Interviewer: An aspartate sits between a phenylalanine and a leucine in a loop of our target, the PX domain of zebrafish sorting nexin-30.

The target sequence: RDLFVTVDDPKKHVSTMETYITYRVCTKTTRTEFDLPEYSVRRRYQDFDWLRIKLEDSQPTHLIPPLPEKFVMKGVVDRFSEEFVETRRKALDKFLKRVADHPVLSFNEHFNAFLSAKDLNK

The starting antibody Fv: VH: EVQLVESGAEVKKPGSSVKVSCKASGGTFDDYRISWVRQAPGQGLEWMGRILPSQDATRYAQKFQGRVTITADESTSTAYMELSSLRSEDTAVYYCARSDAGLFGGRLDYWGQGTTVTVSS VL: QSALTQPASVSGSLGQSVTISCTGTSSDVGVYLGVSWYQQHPGKAPNLMIYDTNRASGVSNRFSGSKSGNTASLTISGLQAEDEADYYCSSLNSKTGYVFGGGTKLTVL

Predicted structure:
Amino acid sequence: RDLFVTVDDPKKHVSTMETYITYRVCTKTTRTEFDLPEYSVRRRYQDFDWLRIKLEDSQPTHLIPPLPEKFVMKGVVDRFSEEFVETRRKALDKFLKRVADHPVLSFNEHFNAFLSAKDLNK
Amino acid sequence: EVQLVESGAEVKKPGSSVKVSCKASGGTFDDYRISWVRQAPGQGLEWMGRILPSQDATRYAQKFQGRVTITADESTSTAYMELSSLRSEDTAVYYCARSDAGLFGGRLDYWGQGTTVTVSS
Amino acid sequence: QSALTQPASVSGSLGQSVTISCTGTSSDVGVYLGVSWYQQHPGKAPNLMIYDTNRASGVSNRFSGSKSGNTASLTISGLQAEDEADYYCSSLNSKTGYVFGGGTKLTVL
Repeated sequence: RDLFVTVDDPKKHVSTMETYITYRVCTKTTRTEFDLPEYSVRRRYQDFDWLRIKLEDSQPTHLIPPLPEKFVMKGVVDRFSEEFVETRRKALDKFLKRVADHPVLSFNEHFNAFLSAKDLNK
Repeated sequence: EVQLVESGAEVKKPGSSVKVSCKASGGTFDDYRISWVRQAPGQGLEWMGRILPSQDATRYAQKFQGRVTITADESTSTAYMELSSLRSEDTAVYYCARSDAGLFGGRLDYWGQGTTVTVSS
Repeated sequence: QSALTQPASVSGSLGQSVTISCTGTSSDVGVYLGVSWYQQHPGKAPNLMIYDTNRASGVSNRFSGSKSGNTASLTISGLQAEDEADYYCSSLNSKTGYVFGGGTKLTVL
């Protein structure tokens, strides 16, 4: 196994414009298409959704692992509660591990950028 | 407008080291990977390794691991390749080449003119 | 496995088309950045012609790249004398790093 990923350390960000959660995405790899053996970047839910969409667009003949729901039932769940955030973190971790273990998707250029780039401007 | 200019030809004895420089102009040095590729007389191209200067991140081909050191000086926009414990088989033209930092560095779109290194007794 | 396999030589007449093959493993061809093609005239540095299926800037539309399975192909149509050169394919192998094929000498008859 030459590519390992984890999603941990959720952090809440509050501003006058929005409140959101970021997660730490850590990568360890021996694959040569990466410049470093380890990466640590922060990503929010919409970054994972960006990756899912890019994988679907570039690999339309492959089944893309599902993400947890972007929005849950209105008003019933506090999406900033520790329970919700931990549940989502686990699902995002599972999603990313399934991509990392995939014989084709794990080599996708957008997946590489998701793991390694400081800024996802695409 | 990107240019890569390499240092001049070298004649070396077996067991010594050589250090070739590659000065980049016409772009942001930190945004690009610099690879080193050599070509022995009458032979094909052989990738030796690369550096991403902004992160001081290096990778070396296994054949050269332990003998090659690639460095960069961002203040002068210059990359360096040093090959130690030289043998006659290391006689070759040594190229530096740039790859796009925004991709995996899988294409070498600009090349230096090449530096001839001759290793002889 | 490390090297991409190319024929040692290929020839064609002026005005005809030739195809140069480059065969490797699935991790070498058709996975990510695809295969790149370089042209090298004697005494000169290599020049990037094709990356995956795209022509590099300033490259004639007589040059095209394609891939199928573990084989990439460079096709040169309307052969001209100046096309006589060595051609190298390359790819990024996730285990061994950047790799080149052994090169193909194109002779224009």

How do they meet?

Designer: That aspartate, target Asp35, forms salt bridges with VH Arg33 and VH Arg50. VL holds the same loop at target Thr32, while on neighbouring helices target Phe107 meets VL Tyr32 and target Glu109 meets VH Phe104. All structures and binding effects here are computed predictions, not measurements. Numbering is sequential along each chain, and residues without VH or VL are the target's. Each variant is compared with the parent sequence, the best so far, and only improvements carry forward.

Interviewer: What about VH Thr58 to Ala, VH Asp100 to Asn, VL Leu33 to Ile and VL Asn93 to Ser?

Designer: They are predicted to weaken binding. VL Ile33 newly reaches Phe107, but the pose shifts and VL Ser94 loses its backbone-to-backbone hydrogen bond with Thr32, which may outweigh that gain.

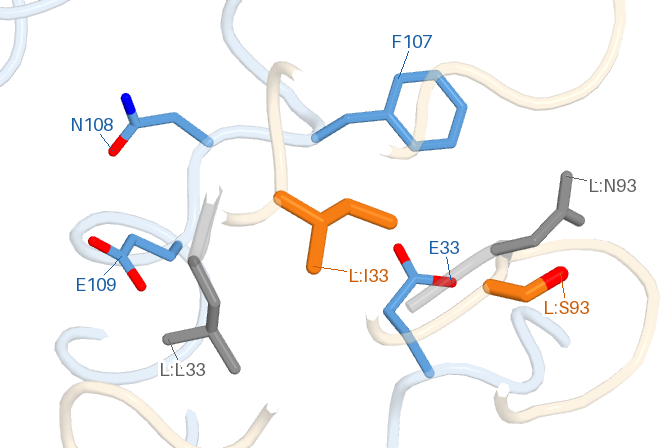
VL Leu33 to Ile and VL Asn93 to Ser near Glu33 and Phe107, with old side chains gray, new ones orange and target residues blue. These views use one predicted model apiece and draw its polar contacts as dashes; the text follows the consensus of the predictions, so the two can differ.

Interviewer: And VH Arg33 to His, VH Ala57 to Tyr, VH Phe104 to Lys and VL Gly97 to Tyr?

Designer: Binding is predicted to weaken greatly, and no reliable complex emerges. Histidine, mostly uncharged, probably cannot replace arginine's salt bridge to Asp35, though any of these mutations could contribute.

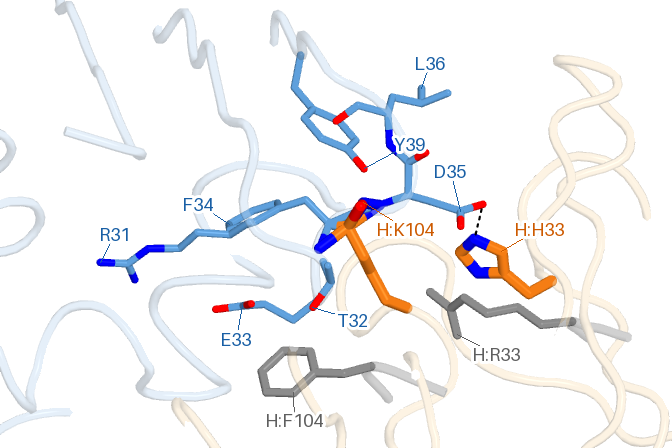
VH Phe104 to Lys and VH Arg33 to His, with Glu33 and Asp35.

Interviewer: VL Tyr32 to Ile with VL Asn93 to Thr?

Designer: This probably weakens predicted binding. VL Thr93 keeps the backbone bond to Thr32, but VL Ile32 gives up tyrosine's packing against Phe107 and only grazes Val104.

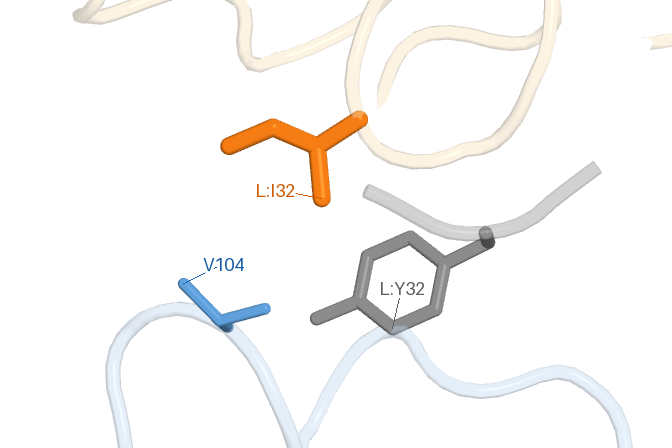
VL Tyr32 to Ile, with Val104.

Interviewer: How about VH Thr28 to Ser, VH Gly102 to Leu, VL Val29 to Ile and VL Ser94 to Thr?

Designer: Predicted binding is essentially unchanged. VL Thr94 preserves the Thr32 bonds and Phe107 contact, trading Arg31 for Glu33. The new leucine and isoleucine merely brush the target.

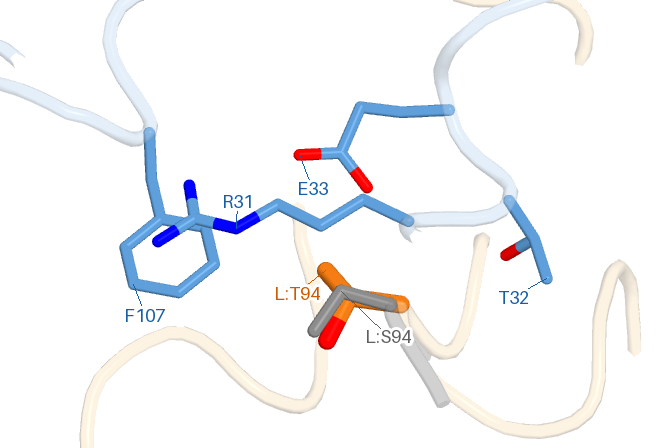
VL Ser94 to Thr, with Thr32, Glu33 and Phe107.

Interviewer: VH Gln55 to Ile and VL Gly97 to Ser?

Designer: The pair is predicted to weaken binding. VH Ile55 rests more fully against Leu36 and VL Ser97 bonds to Thr32, but VH Arg59 loses Arg31 and VL Leu92 loses Glu33. These mixed changes do not clearly explain the result.

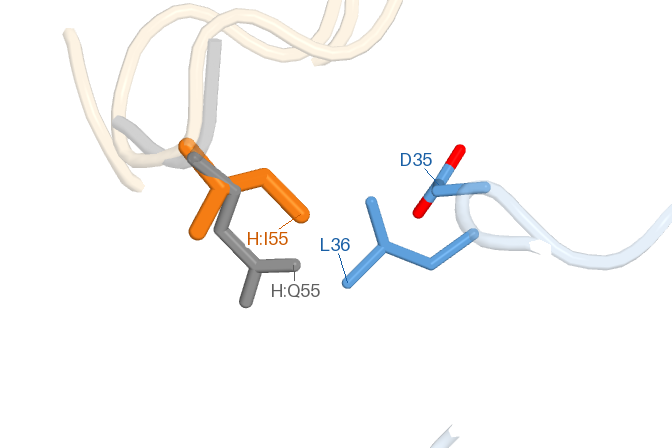
VH Gln55 to Ile, with Asp35 and Leu36.

Interviewer: What of VH Thr28 to Asn and VH Leu52 to Asn?

Designer: Modelled binding stays about level. VH Asn52 keeps leucine's packing against Asp35 and adds a hydrogen bond, perhaps offset by VH Arg59 losing Arg31. VH Asn28 makes no lasting contact.

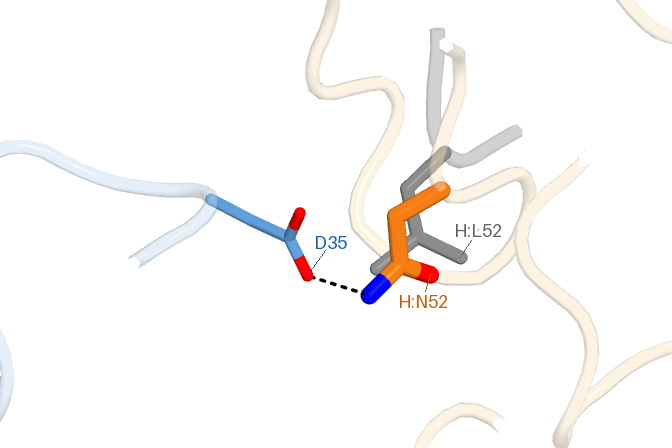
VH Leu52 to Asn, with Asp35.

Interviewer: VH Phe104 to Gly with VL Ser94 to Thr?

Designer: This is predicted to strengthen binding and becomes the parent sequence. VH Gly104 exchanges ring packing against Glu109 for a backbone hydrogen bond with Glu33, and VL Thr94 also bonds to Glu33. Glycine's flexibility may permit the approach, but neither mutation is isolated.

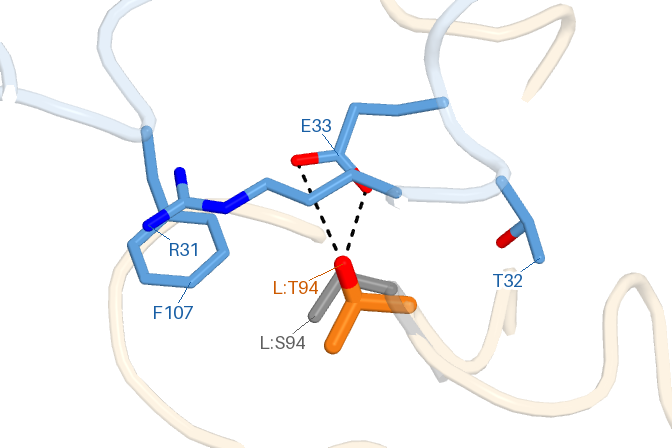
VL Ser94 to Thr, with Arg31, Thr32, Glu33 and Phe107.

Interviewer: And VH Leu103 to Arg with VH Gly104 to Phe?

Designer: Little change in binding is predicted. VH Arg103 trades leucine's packing for a Glu109 salt bridge, while VH Phe104 loses the backbone bond but covers Glu33, Glu109 and Asn112, where leucine lay. The exchanges may cancel.

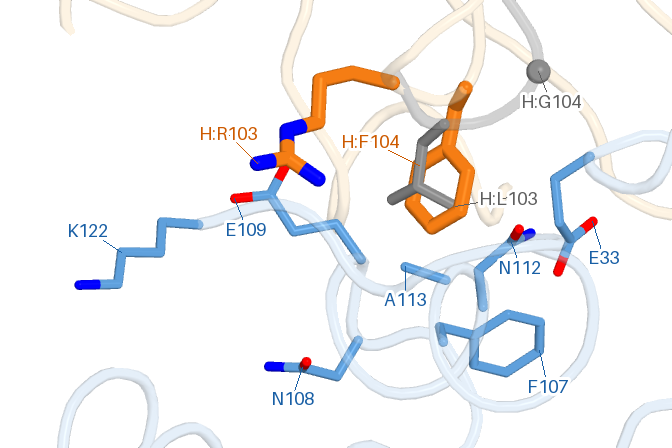
VH Gly104 to Phe and VH Leu103 to Arg, with Glu33, Glu109 and Asn112.

Interviewer: Within VH, Gln55 to Leu, Gly102 to Leu, Leu103 to Tyr and Gly105 to Leu?

Designer: Together they are predicted to strengthen binding, and all carry forward. Where the glycines make no stable contact, VH Leu102 reaches Ala117 and VH Leu105 reaches Glu33. VH Tyr103 lies against Glu109 and hydrogen bonds to His110, while VH Leu55 keeps the Leu36 contact. Larger side chains plausibly fill space beside the helices.

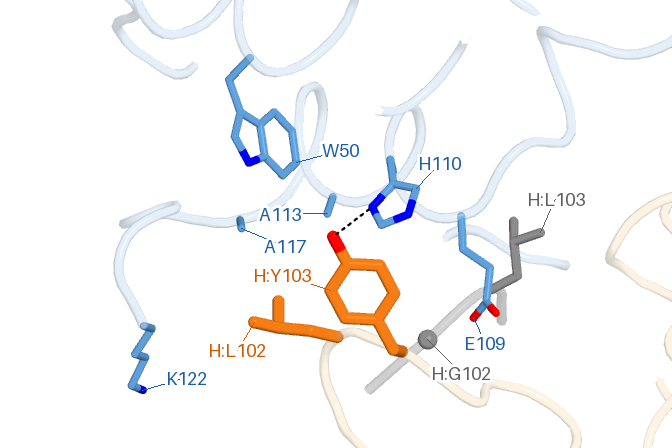
VH Leu103 to Tyr and VH Gly102 to Leu, with Glu109, His110 and Ala117.

Interviewer: VH Leu55 to Gln and VH Tyr103 to Arg?

Designer: Binding is predicted to weaken. VH Gln55 still meets Leu36, but VH Arg103 leaves Glu109 and His110 for the Lys122 backbone. Losing the ring may matter, as may lost bonds to Arg31 and Phe34.

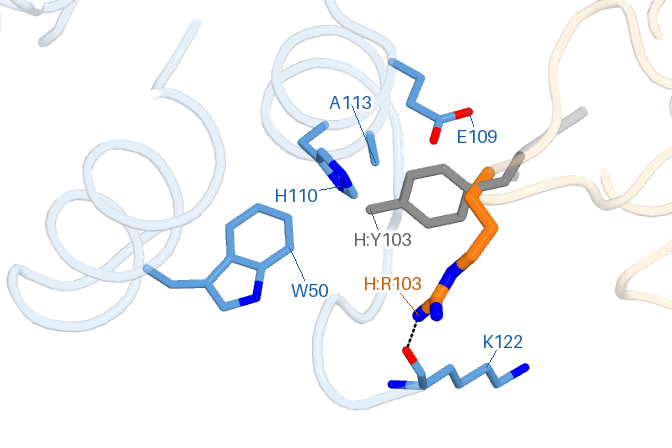
VH Tyr103 to Arg, with Glu109, His110 and Lys122.

Interviewer: What about VH Leu105 to Phe and VL Tyr32 to Phe?

Designer: Predicted binding holds roughly steady. VH Phe105 moves from Glu33 to Glu109 and Asn112, while VL Phe32 leaves Gln59 and Asn108 for Glu33 and Phe107. This packing may compensate for lost hydrogen bonds, including that to His110.

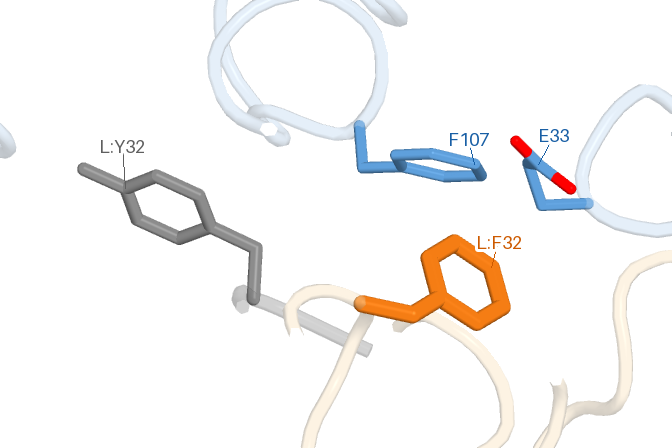
VL Tyr32 to Phe, with Glu33 and Phe107.

Interviewer: VH Asp31 to Gln, VH Arg33 to Ser, VH Tyr103 to Leu and VL Lys95 to Asn?

Designer: These are predicted to weaken binding sharply, leaving no trustworthy pose. Serine cannot form the Asp35 salt bridge, and leucine lacks tyrosine's hydroxyl, so both are suspects.

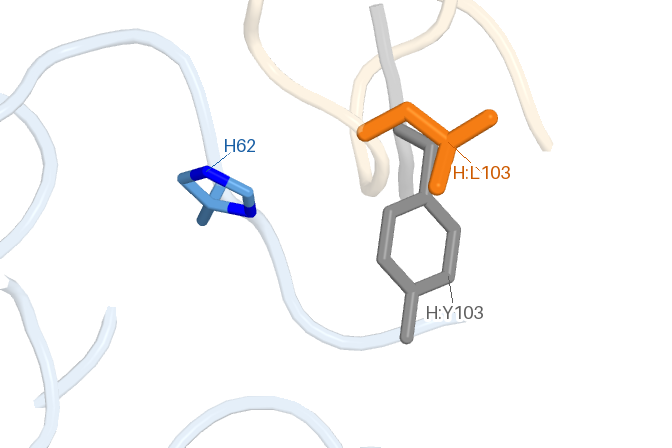
VH Tyr103 to Leu, with His62.

Interviewer: And VH Tyr103 to Glu with VL Val31 to Ile?

Designer: This variant is predicted to weaken binding. VH Glu103 keeps His110 and pairs with Lys54, and VL Ile31 settles against Phe107. However, VH Leu102 loses Ala117 and bonds to Arg31 and Phe34 disappear, suggesting a poorer overall fit.

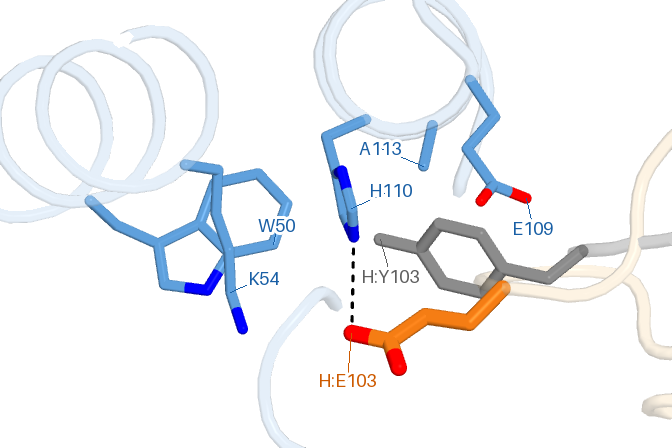
VH Tyr103 to Glu, with Lys54 and His110.

Interviewer: VH Leu55 to Glu and VH Leu102 to Ile?

Designer: Binding is expected to stay about the same. Both retain their partners, Leu36 and Ala117 respectively. VH Glu55 adds a Lys118 salt bridge, but VH Arg50 loses its Phe34 bond.

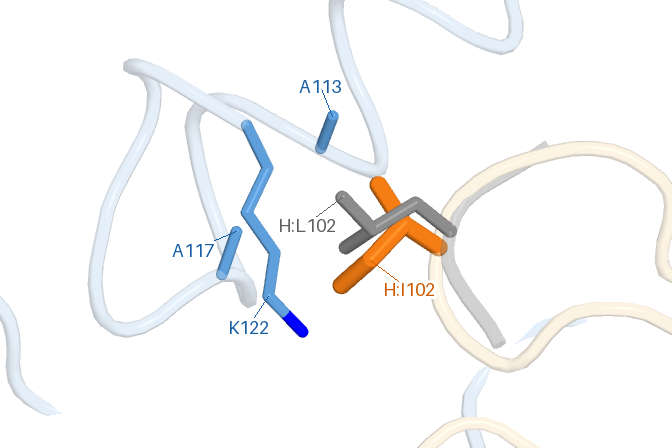
VH Leu102 to Ile, with Ala113 and Ala117.

Interviewer: How about VH Arg33 to Tyr, VH Ala57 to Lys, VL Tyr32 to Leu and VL Leu33 to Lys?

Designer: They are predicted to weaken binding severely, with no dependable placement. Removing a positive partner of Asp35 is a likely cause, though lysines replacing nonpolar contacts with Leu36 and Phe107 could also hurt.

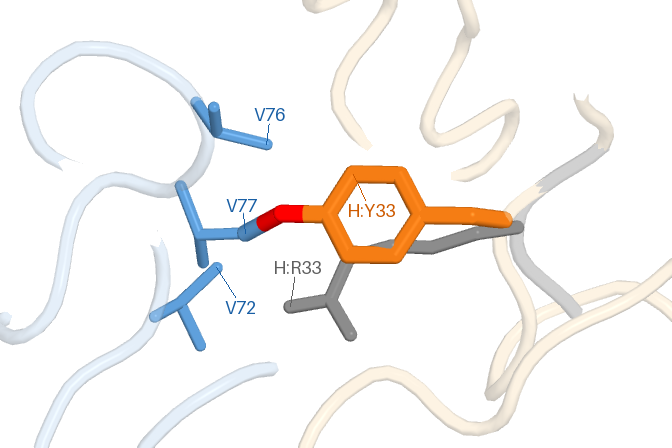
VH Arg33 to Tyr, with Val72, Val76 and Val77.

Interviewer: VH Leu52 to Lys with VL Thr94 to Ser?

Designer: Predicted binding hardly moves. VH Lys52 adds a salt bridge to Asp35, while VL Ser94 keeps the Thr32 bonds but swaps Glu33 and Phe107 for Arg31. Gains and losses may balance.

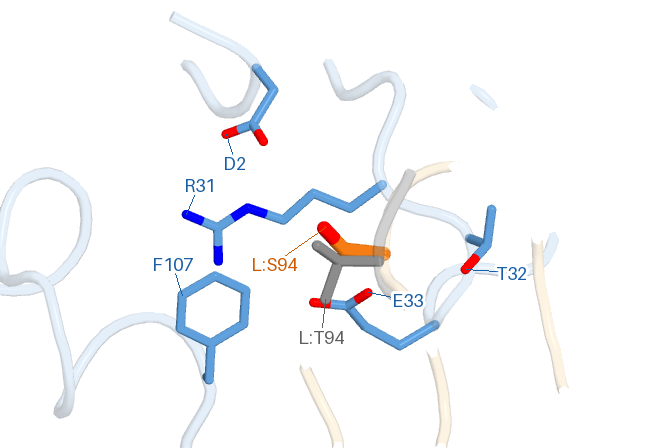
VL Thr94 to Ser, with Arg31, Thr32 and Phe107.

Interviewer: VH Arg33 to Asn and VL Val31 to Gln?

Designer: Binding is predicted to weaken greatly, and the pose is uncertain. Since VL Val31 only skims Phe107 in the parent sequence, losing the Asp35 salt bridge is the likelier explanation.

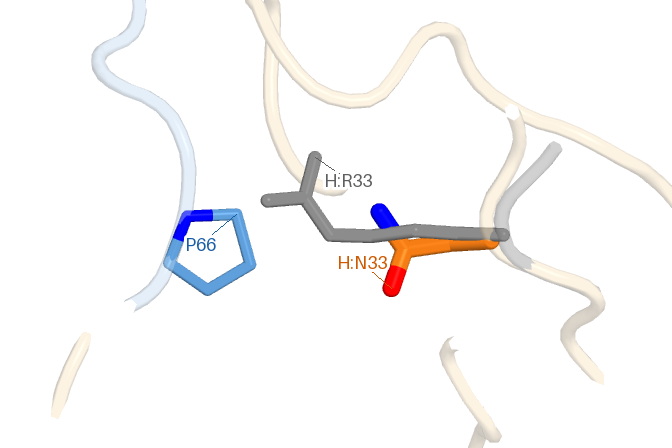
VH Arg33 to Asn, with Pro66.

Interviewer: VH Leu52 to Asn and VL Tyr32 to Gly?

Designer: The pair is predicted to strengthen binding and is kept. VH Asn52 adds a hydrogen bond to Asp35, while VL Gly32 gives up Gln59 and Asn108. VH Arg33 gains a bond to the Glu33 backbone and VH Leu105 one to Glu109, although VH Tyr103 loses its His110 bond. The same asparagine appears in an earlier neutral variant, so its surroundings, or removing the tyrosine, may matter.

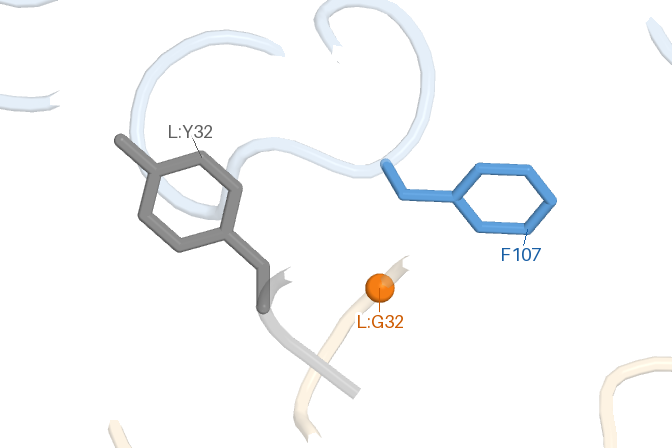
VL Tyr32 to Gly, with Phe107.

Interviewer: Which design is best overall?

Designer: That one, predicted to bind far more strongly than the start. It carries VH Asn52, Leu55, Leu102, Tyr103, Gly104 and Leu105, plus VL Gly32 and Thr94.

Its sequence: VH: EVQLVESGAEVKKPGSSVKVSCKASGGTFDDYRISWVRQAPGQGLEWMGRINPSLDATRYAQKFQGRVTITADESTSTAYMELSSLRSEDTAVYYCARSDALYGLGRLDYWGQGTTVTVSS VL: QSALTQPASVSGSLGQSVTISCTGTSSDVGVGLGVSWYQQHPGKAPNLMIYDTNRASGVSNRFSGSKSGNTASLTISGLQAEDEADYYCSSLNTKTGYVFGGGTKLTVL

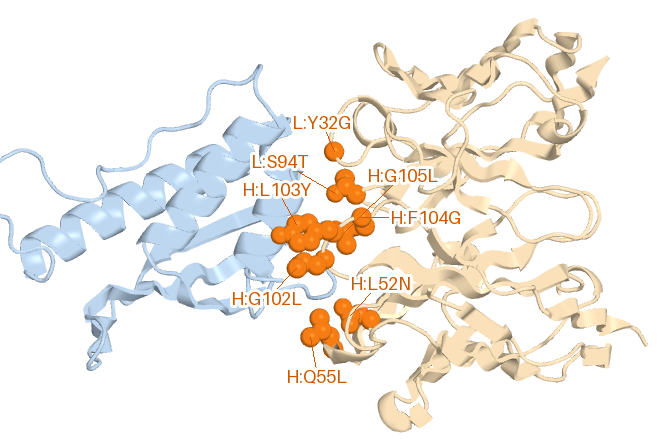
The whole final complex, with the target pale blue, the binder pale orange and side chains differing from the start as orange spheres.

Interviewer: What does this target want from a binder?

Designer: The predictions favor positive charge and hydrogen bond donors around Asp35, from VH Arg33, VH Arg50 and VH Asn52, with VH Arg59 holding the loop's backbone. A small hydroxyl residue at VL 94 suits Thr32. Against the helices, they favor branched nonpolar bulk at VH 102, tyrosine at VH 103 and a nonpolar residue at VH 105, with glycine accommodated at VH 104 and VL 32.

They disfavor charged replacements for VH Tyr103 and, above all, replacing VH Arg33: every such variant fares worse, though always alongside other mutations. An added salt bridge does not reliably improve predicted binding when existing bonds to the loop's backbone are lost.